Designing a helical minibinder against Mini-ribonuclease 3

Our story began with a tyrosine on one of the helices of Mini-ribonuclease 3, which the starting design, a 90-residue minibinder, surrounded with nonpolar side chains and hydrogen-bonded through a serine.

The target sequence: MDNQQDNHIKLLNPLTLAYMGDAVLDQYVRTYIVLKLKSKPNKLHQMSKKYVSAKSQAQTLEYLMEQEWFTDEEMDILKRGRNAKSHTKAKNTDVQTYRKSSAIEAVIGFLYLEKREERLEALLNKIITIVNER

The starting binder: MKEVKRLMSMVEAQMFDTFRALKKLRSKAYDEGSEDLIRKYEEYSRDLFIHLVEYAYIAMNLNGDSERELRELLAKLKYLEKKIQEAIAQ

Predicted complex (target, then binder):
């Protein structure tokens, strides 16, 4: 078996990558809230939602795409994630929001699994900044 | 061979729909501050992960059992979505 790290991660279904990215982003946001903001415990879920909701993630993806922020490799991951199949028609606005959400999460998951730590942190910090300035 | 590819397409579509439902459950749990819904979200999130890994293994190791395995996985994913939707509806 040759070096399989690149082959395995690139071959993972985009939704598996997105599942991992969702968890990574959630952990990063919780860390940010705990360390940077003094919040009452009953507001932590509300604060998390503005960073991790599908709507927020879709808006962040659209902004970063307009800024041409992603590398070519990351763009390939995004295209695969945005082509995710659904039993619901593609015109459904809700489905489109979750496709975009899953696409940016797939990039996060890809960077995490590839151990691209500096690029991953750059993306996660960029997401926090974008949401805070919205 | 055609049937395996058809089933893979169906499973992938169901994975997306189940993941979408799971995110809706998380959103509801956060909006309501419901410890019960948060626990269900965490349980169903773990179940989805197991199914996603199972799919990745089947897709990378296609063999004579793959049609049966994909049919079983599709049923598991549909059942998981049903549980998630029931939690959302309560």
């Amino acid at each position: 078996m040759d070096n399989q790290q690149d082959n395995h991660i690139k071959l993972l279904n985009p939704l598996t990558l997105a599942y991992m990215g969702d968890a990574v982003l959630d952990q990063y946001v919780r860390t940010y809230i705990v360390l940077k903001l003094k919040s009452k415990p009953n507001k932590l879920h509300q604060m998390s939602k503005k960073y991790v909701s599908a709507k927020s993630q879709a808006q962040t993806l659209e902004y970063l795409m307009e800024q041409e922020w992603f590398t070519d490799e990351e763009m390939d991951i995004l295209k695969r994630g945005r082509n995710a199949k659904s039993h619901t028609k593609a015109k459904n606005t809700d489905v489109q929001t979750y496709r975009k959400s899953s696409a940016i999460e797939a990039v996060i998951g890809f960077l995490y699994l590839e151990k691209r730590e500096e690029r991953l942190e750059a993306l996660l910090n960029k997401i926090i900044t974008i949401v805070n300035e919205r | 061979m055609k049937e395996v590819k058809r089933l893979m397409s169906m499973v992938e579509a169901q994975m997306f729909d189940t993941f979408r439902a799971l995110k809706k459950l998380r959103s509801k749990a956060y909006d309501e501050g419901s410890e019960d819904l948060i626990r269900k979200y965490e349980e169903y999130s773990r179940d989805l992960f197991i199914h996603l890994v199972e799919y990745a293994y089947i897709a990378m190791n296609l063999n004579g059992d793959s049609e049966r395995e994909l049919r079983e996985l599709l049923a598991k994913l549909k059942y998981l979505e049903k549980k998630i939707q029931e939690a959302i509806a309560q």

That tyrosine was the target's Y19, and it faced mainly the binder's second helix. The binder's first helix ran past the target's K85–T88 loop and Y98 to reach K49. Every structure and every change in binding described here was computed, and none was measured. Mutations always refer to the binder, and each candidate was compared with its parent, the best design up to that point.

1. E12A+F19L was classified as strongly affinity-reducing in the prediction. In the parent's first helix, E12 had only grazed the target, while F19 lay against the target's A18 and Y19. The candidate could not be placed reliably. Losing the aromatic ring may have mattered, but the mutations were not tested apart. We kept the parent.

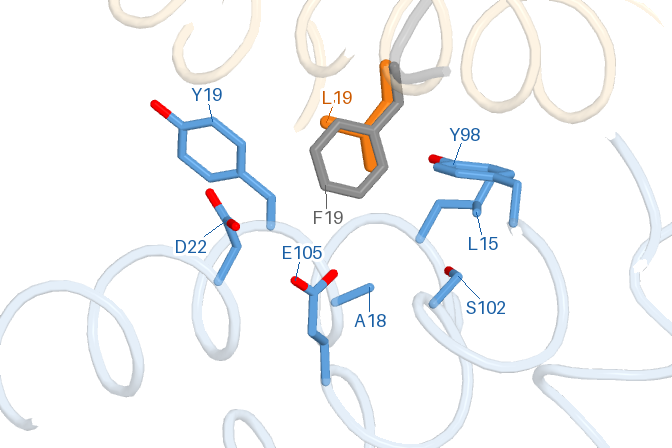
F19L near target A18 and Y19, with the old side chain gray, the new one orange and target residues blue. The close-ups each come from a single predicted structure, whose polar contacts are dashed; the description keeps to bonds found in a majority of the models.

2. K23Q+L52S, set against the parent, came out worse in predicted binding. Binder K23, on the first helix, had leaned on target Y98, hydrogen-bonded to S101 and formed a salt bridge with E105. Binder L52, on the second, had covered target Y19. No dependable binding mode emerged, and either the lost charge or the lost nonpolar cover could have been responsible.

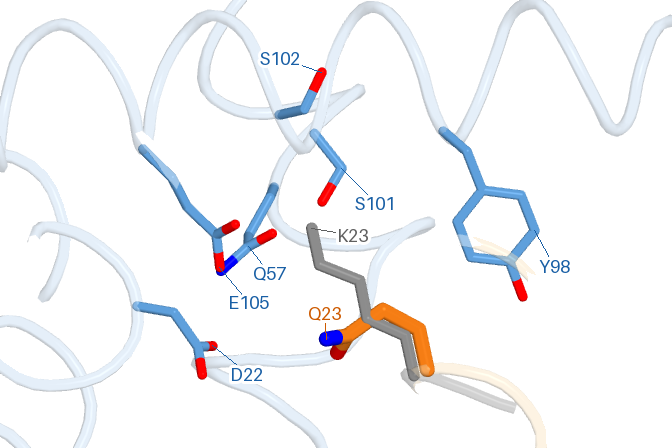
K23Q beside target Y98, S101 and E105.

3. With K23N alone, predicted binding was greatly diminished. Again the model found no convincing arrangement, and this time only the lysine had changed. Asparagine is short and neutral, so it presumably could neither stretch along the target's Y98 nor offer a charge to its E105.

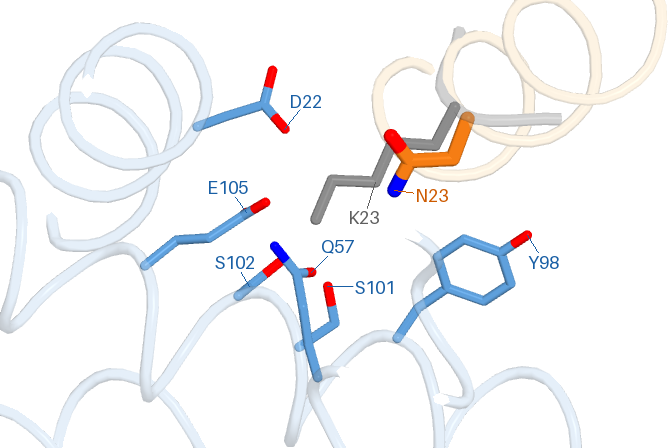
K23N laid onto the parent's pose, near target Y98, S101 and E105.

4. With K23Y in place, the target was predicted to be engaged far worse than by the parent. The complex was once more uncertain. Tyrosine has reach, but it is rigid and uncharged. All three replacements therefore suggested a need for lysine's flexible chain and positive tip, and K23 stayed.

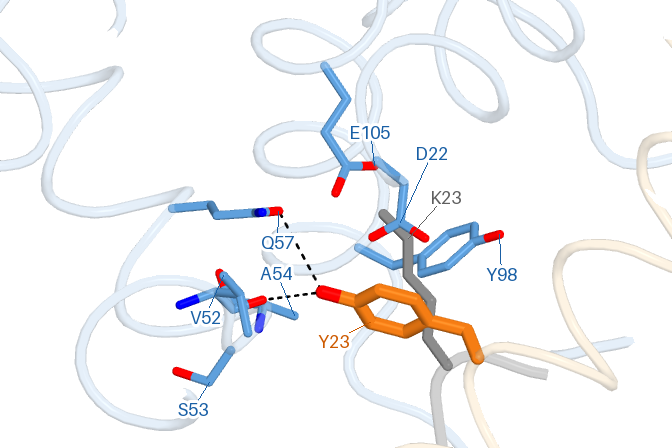
K23Y with target D22, Y98 and E105.

5. Should the binder carry F16V+F19L, the prediction said, its affinity would fall steeply. Binder F16 had nestled among the target's L15, A84, K85, S86, V95, Y98 and R99. Shrinking both rings probably left the first helix without enough bulk to seat itself, and no trustworthy complex formed. The blame could not be divided.

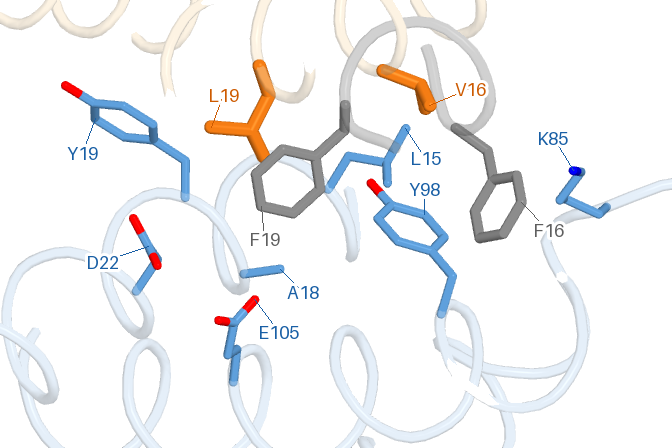
F16V+F19L, with target L15, A18, Y19 and Y98.

6. I38L+M60F was classed as affinity-enhancing by the model. Both sat on the second helix. L38 touched target H45 just as isoleucine had, whereas position 60 moved from target H8 to L11 and L12, a natural nonpolar partner for a phenyl ring. Elsewhere, binder E12 and S27 gained hydrogen bonds to target N13 and K49, although M15 and F16 lost some packing. The pair shared the credit and became the parent.

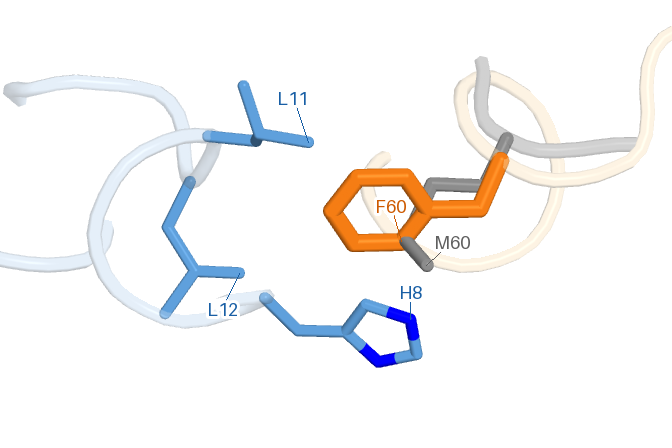
M60F with target H8, L11 and L12.

7. S9D, compared with this new parent, gave better predicted binding. The serine, early in the first helix, by now only brushed the target's K85. Aspartate settled against that lysine and formed a salt bridge. Because this was a single mutation, charge pairing was the likely explanation. We carried it forward.

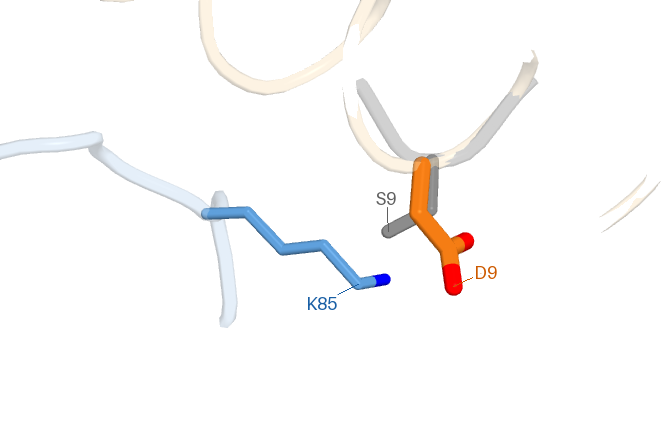
S9D next to target K85.

8. A13F+F60V sharply diminished the computed binding. F13 met the same target residues as alanine had, K85, S86 and H87, but binder D17 lost its packing and backbone hydrogen bond with H87. Meanwhile V60 let go of the target's L11 and L12. Crowding at the loop and too little bulk at the leucines were both plausible, and a few new contacts elsewhere did not compensate.

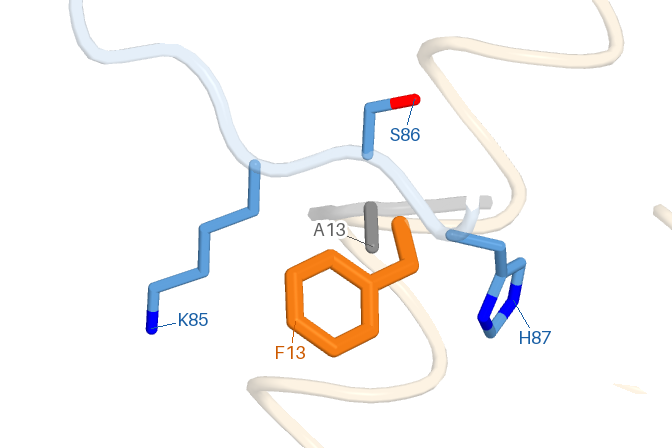
A13F against target K85, S86 and H87.

9. With A56L, the modelled binder engaged the target worse than the parent did. The alanine, on the second helix, had hardly reached target L12. Leucine did reach it, but binder F60 lost that same residue and binder M15 lost target N13. The nonpolar side chain seemed to displace existing contacts while offering nothing to the polar groups nearby.

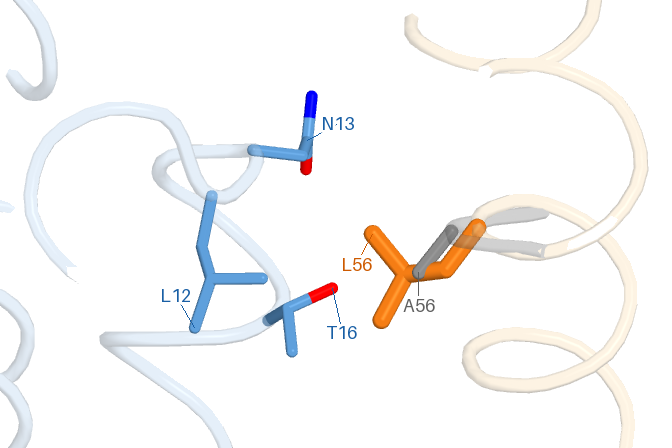
A56L near target L12, N13 and T16.

10. For a binder carrying M15H, affinity was expected to drop a long way. The first-helix methionine had rested on target N13, while histidine only skimmed target L15. Binder F19 also lost L15, and F60 lost both its leucines. A stiff, polar ring apparently fitted badly where a pliable, nonpolar chain had been, and unsettled the neighbors.

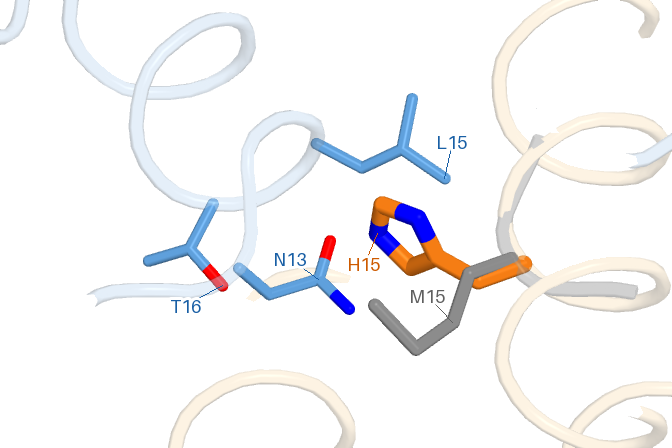
M15H with target N13, L15 and T16.

11. Y30W+S45A fell into the affinity-reducing class of predictions. On the first helix, tryptophan kept the tyrosine's contacts with target H45 and K49 and added S48 and V52. But A45 retained only the backbone hydrogen bond to target Y19, and binder S27 lost its bond to K49. Those polar losses may have outweighed the wider contact, though neither mutation was isolated.

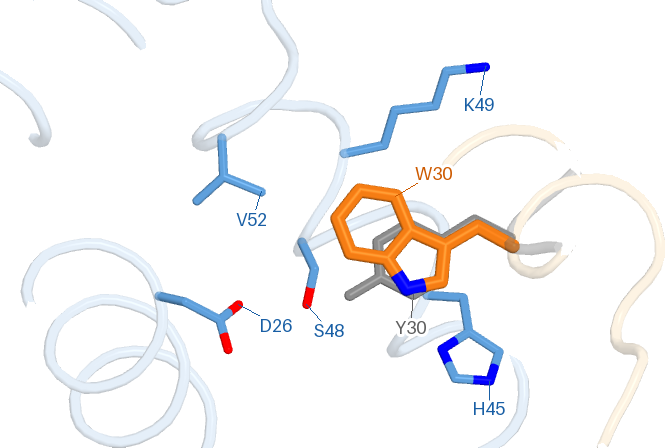
Y30W among target H45, S48, K49 and V52.

12. D31A, measured against the parent only in the model, came out worse. The first-helix aspartate had formed a salt bridge with the target's K49. Alanine made no lasting contact, and binder S27 again lost its hydrogen bond to that lysine. The acid probably held K49 in position as well as attracting it.

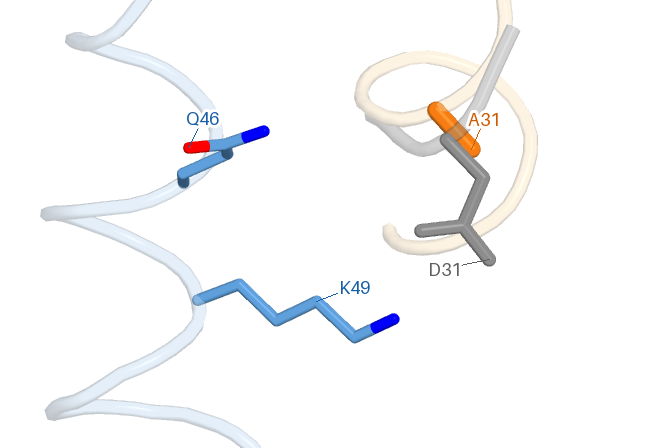
D31A near target Q46 and K49.

13. F19V left predicted binding greatly diminished. The binder's phenylalanine had spanned the target's L15, A18, Y19 and D22, whereas valine made only glancing contact with L15 and S102. Here was position 19 changed on its own, and the result agreed with both F19L candidates. Smaller aliphatic side chains seemed unable to fill this space.

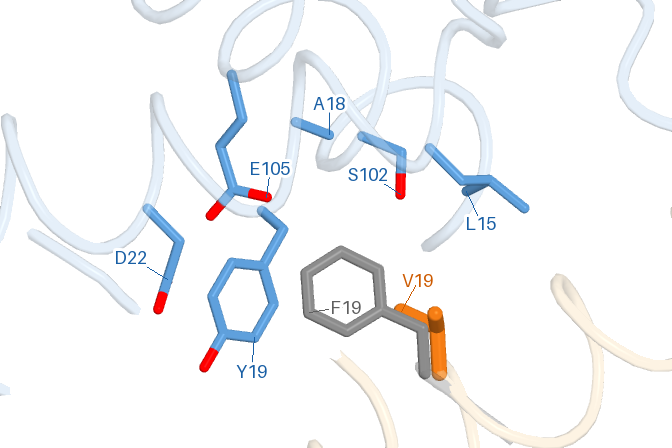
F19V with target L15, A18, Y19 and D22.

14. With Q14F+A59R in place, the target was predicted to be engaged better than by the parent. F14 gave up glutamine's hydrogen bond to target H87 but still lay against it, and E81, on the binder's third helix, now hydrogen-bonded to that histidine. On the second helix, R59 reached the backbone of target L11, where alanine had made no stable contact. Either change might have helped, and the pair became the parent.

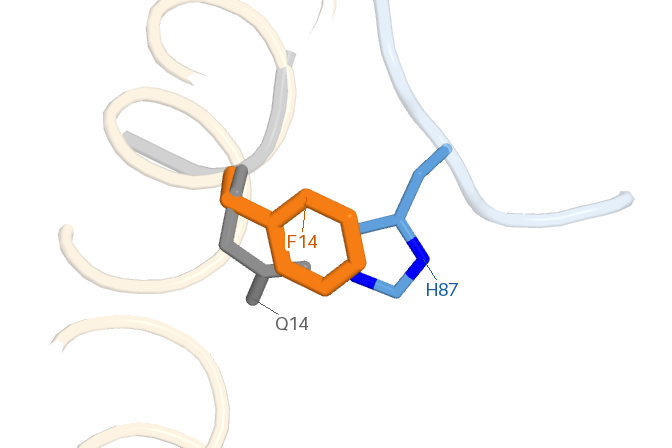
Q14F beside target H87.

15. Were the binder to carry F16R, its predicted affinity would plunge. Phenylalanine had occupied the pocket lined by target L15, V95, Y98 and R99, and with arginine the complex could not be modelled with confidence. A positive charge would be poorly suited to nonpolar walls beside another arginine. Together with F16V, this suggested that the pocket needed both size and hydrophobicity.

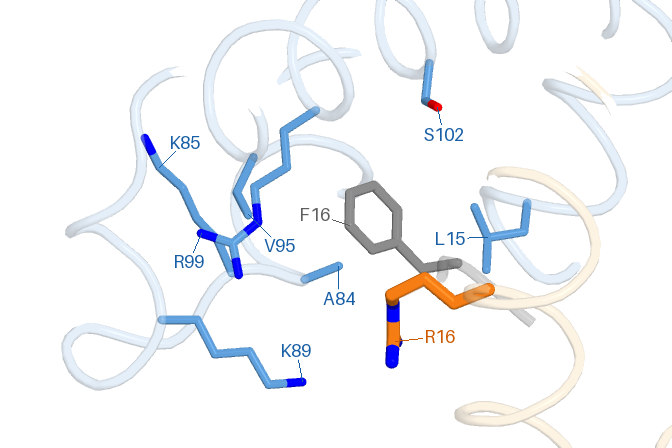
F16R with target L15, A84, V95 and R99.

16. D17S+R26L was predicted to be strongly affinity-reducing. Binder D17 had hydrogen-bonded to target S86 and the backbone of H87, and binder R26 had formed a salt bridge with target D22. The candidate removed two charged anchors from the first helix, and its position on the target became uncertain. We could not tell which loss cost more.

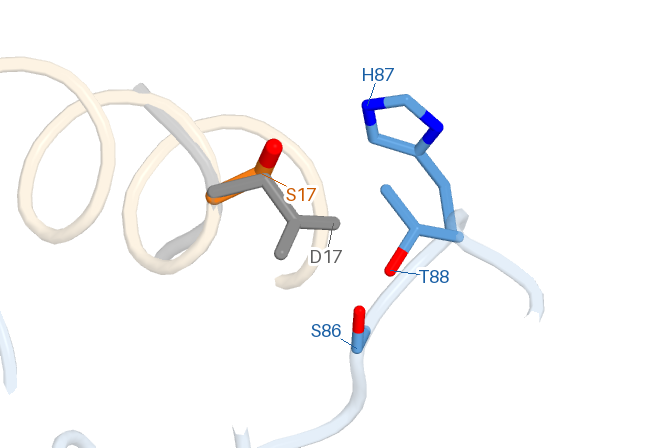
D17S laid onto the parent's pose, near target S86, H87 and T88.

17. R46V, relative to the parent, gave worse computed binding. Arginine and valine alike made only marginal contact with target Y19, so the contacts did not explain the result. Valine's low helix propensity might have strained the binder's second helix, but that was conjecture. The arginine stayed.

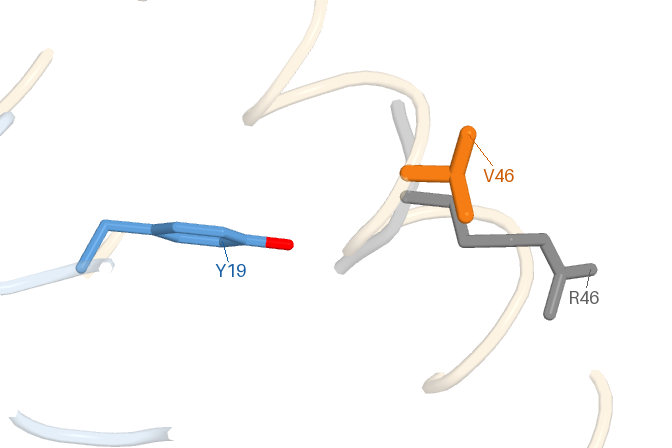
R46V near target Y19.

18. S27N+A56D enhanced predicted binding. N27 lost serine's hydrogen bond to target K49 and kept only faint contacts. D56 touched target L12, as leucine had, but also hydrogen-bonded to T16 and the backbone of N13. Binder E12 gained a salt bridge with target K85, while M15 shifted from target N13 to L15 and F19 lost L15. The aspartate's new bonds were the likelier source of the gain, although it was never tested alone. Both mutations were kept.

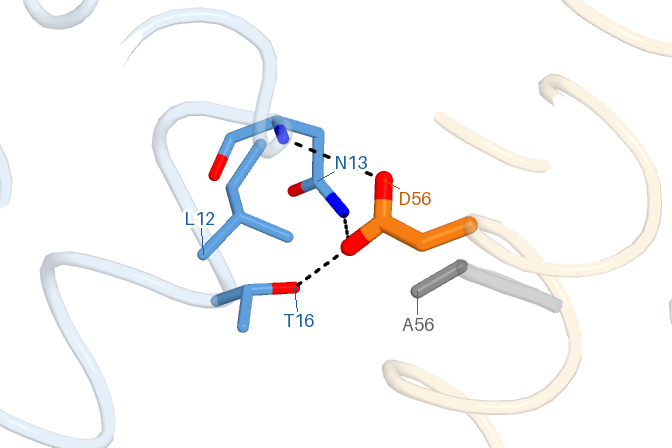
A56D with target L12, N13 and T16.

That candidate was the best design overall. It carried S9D+Q14F+S27N+I38L+A56D+A59R+M60F, was predicted to bind far better than the starting design, and had a confidently modelled interface.

The final binder: MKEVKRLMDMVEAFMFDTFRALKKLRNKAYDEGSEDLLRKYEEYSRDLFIHLVEYDYIRFNLNGDSERELRELLAKLKYLEKKIQEAIAQ

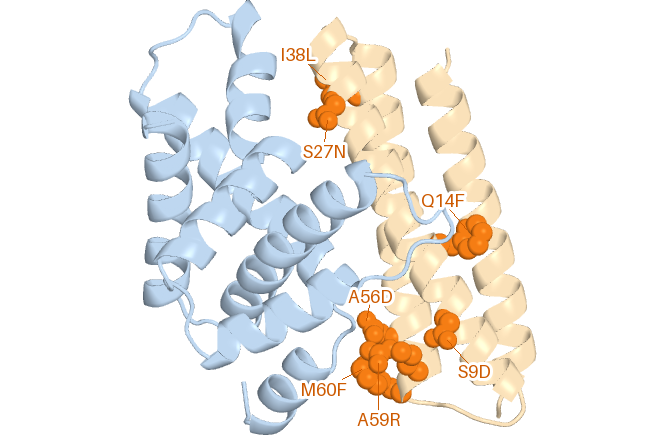
The final complex, with the target pale blue, the binder pale orange and the side chains that differ from the start as orange spheres.

So what did this target want? The predictions favored a core on the binder's first helix: F16 in the pocket by target L15, V95 and Y98, F19 against target A18 and Y19, and a flexible, nonpolar M15 alongside. Around it they favored complementary charges, with binder K23 facing target E105, D9 facing K85 and D31 facing K49. Binder D17 at the target loop and R26 at target D22 also looked worth keeping, though they were only changed together.

On the second helix, the favored designs kept S45 and L52 at the target's Y19 and met its L11–T16 stretch with an aromatic F60, a hydrogen-bonding D56 and a long R59. Those assignments all rested on paired mutations.

The predictions argued against shrinking the core rings, putting charge at position 16 or histidine at 15, neutralizing K23 or D31, and placing valine at 46. They also cautioned against leucine at 56 and, less directly, bulk at 13. Touching more of the target was not enough when it cost contacts the binder already had.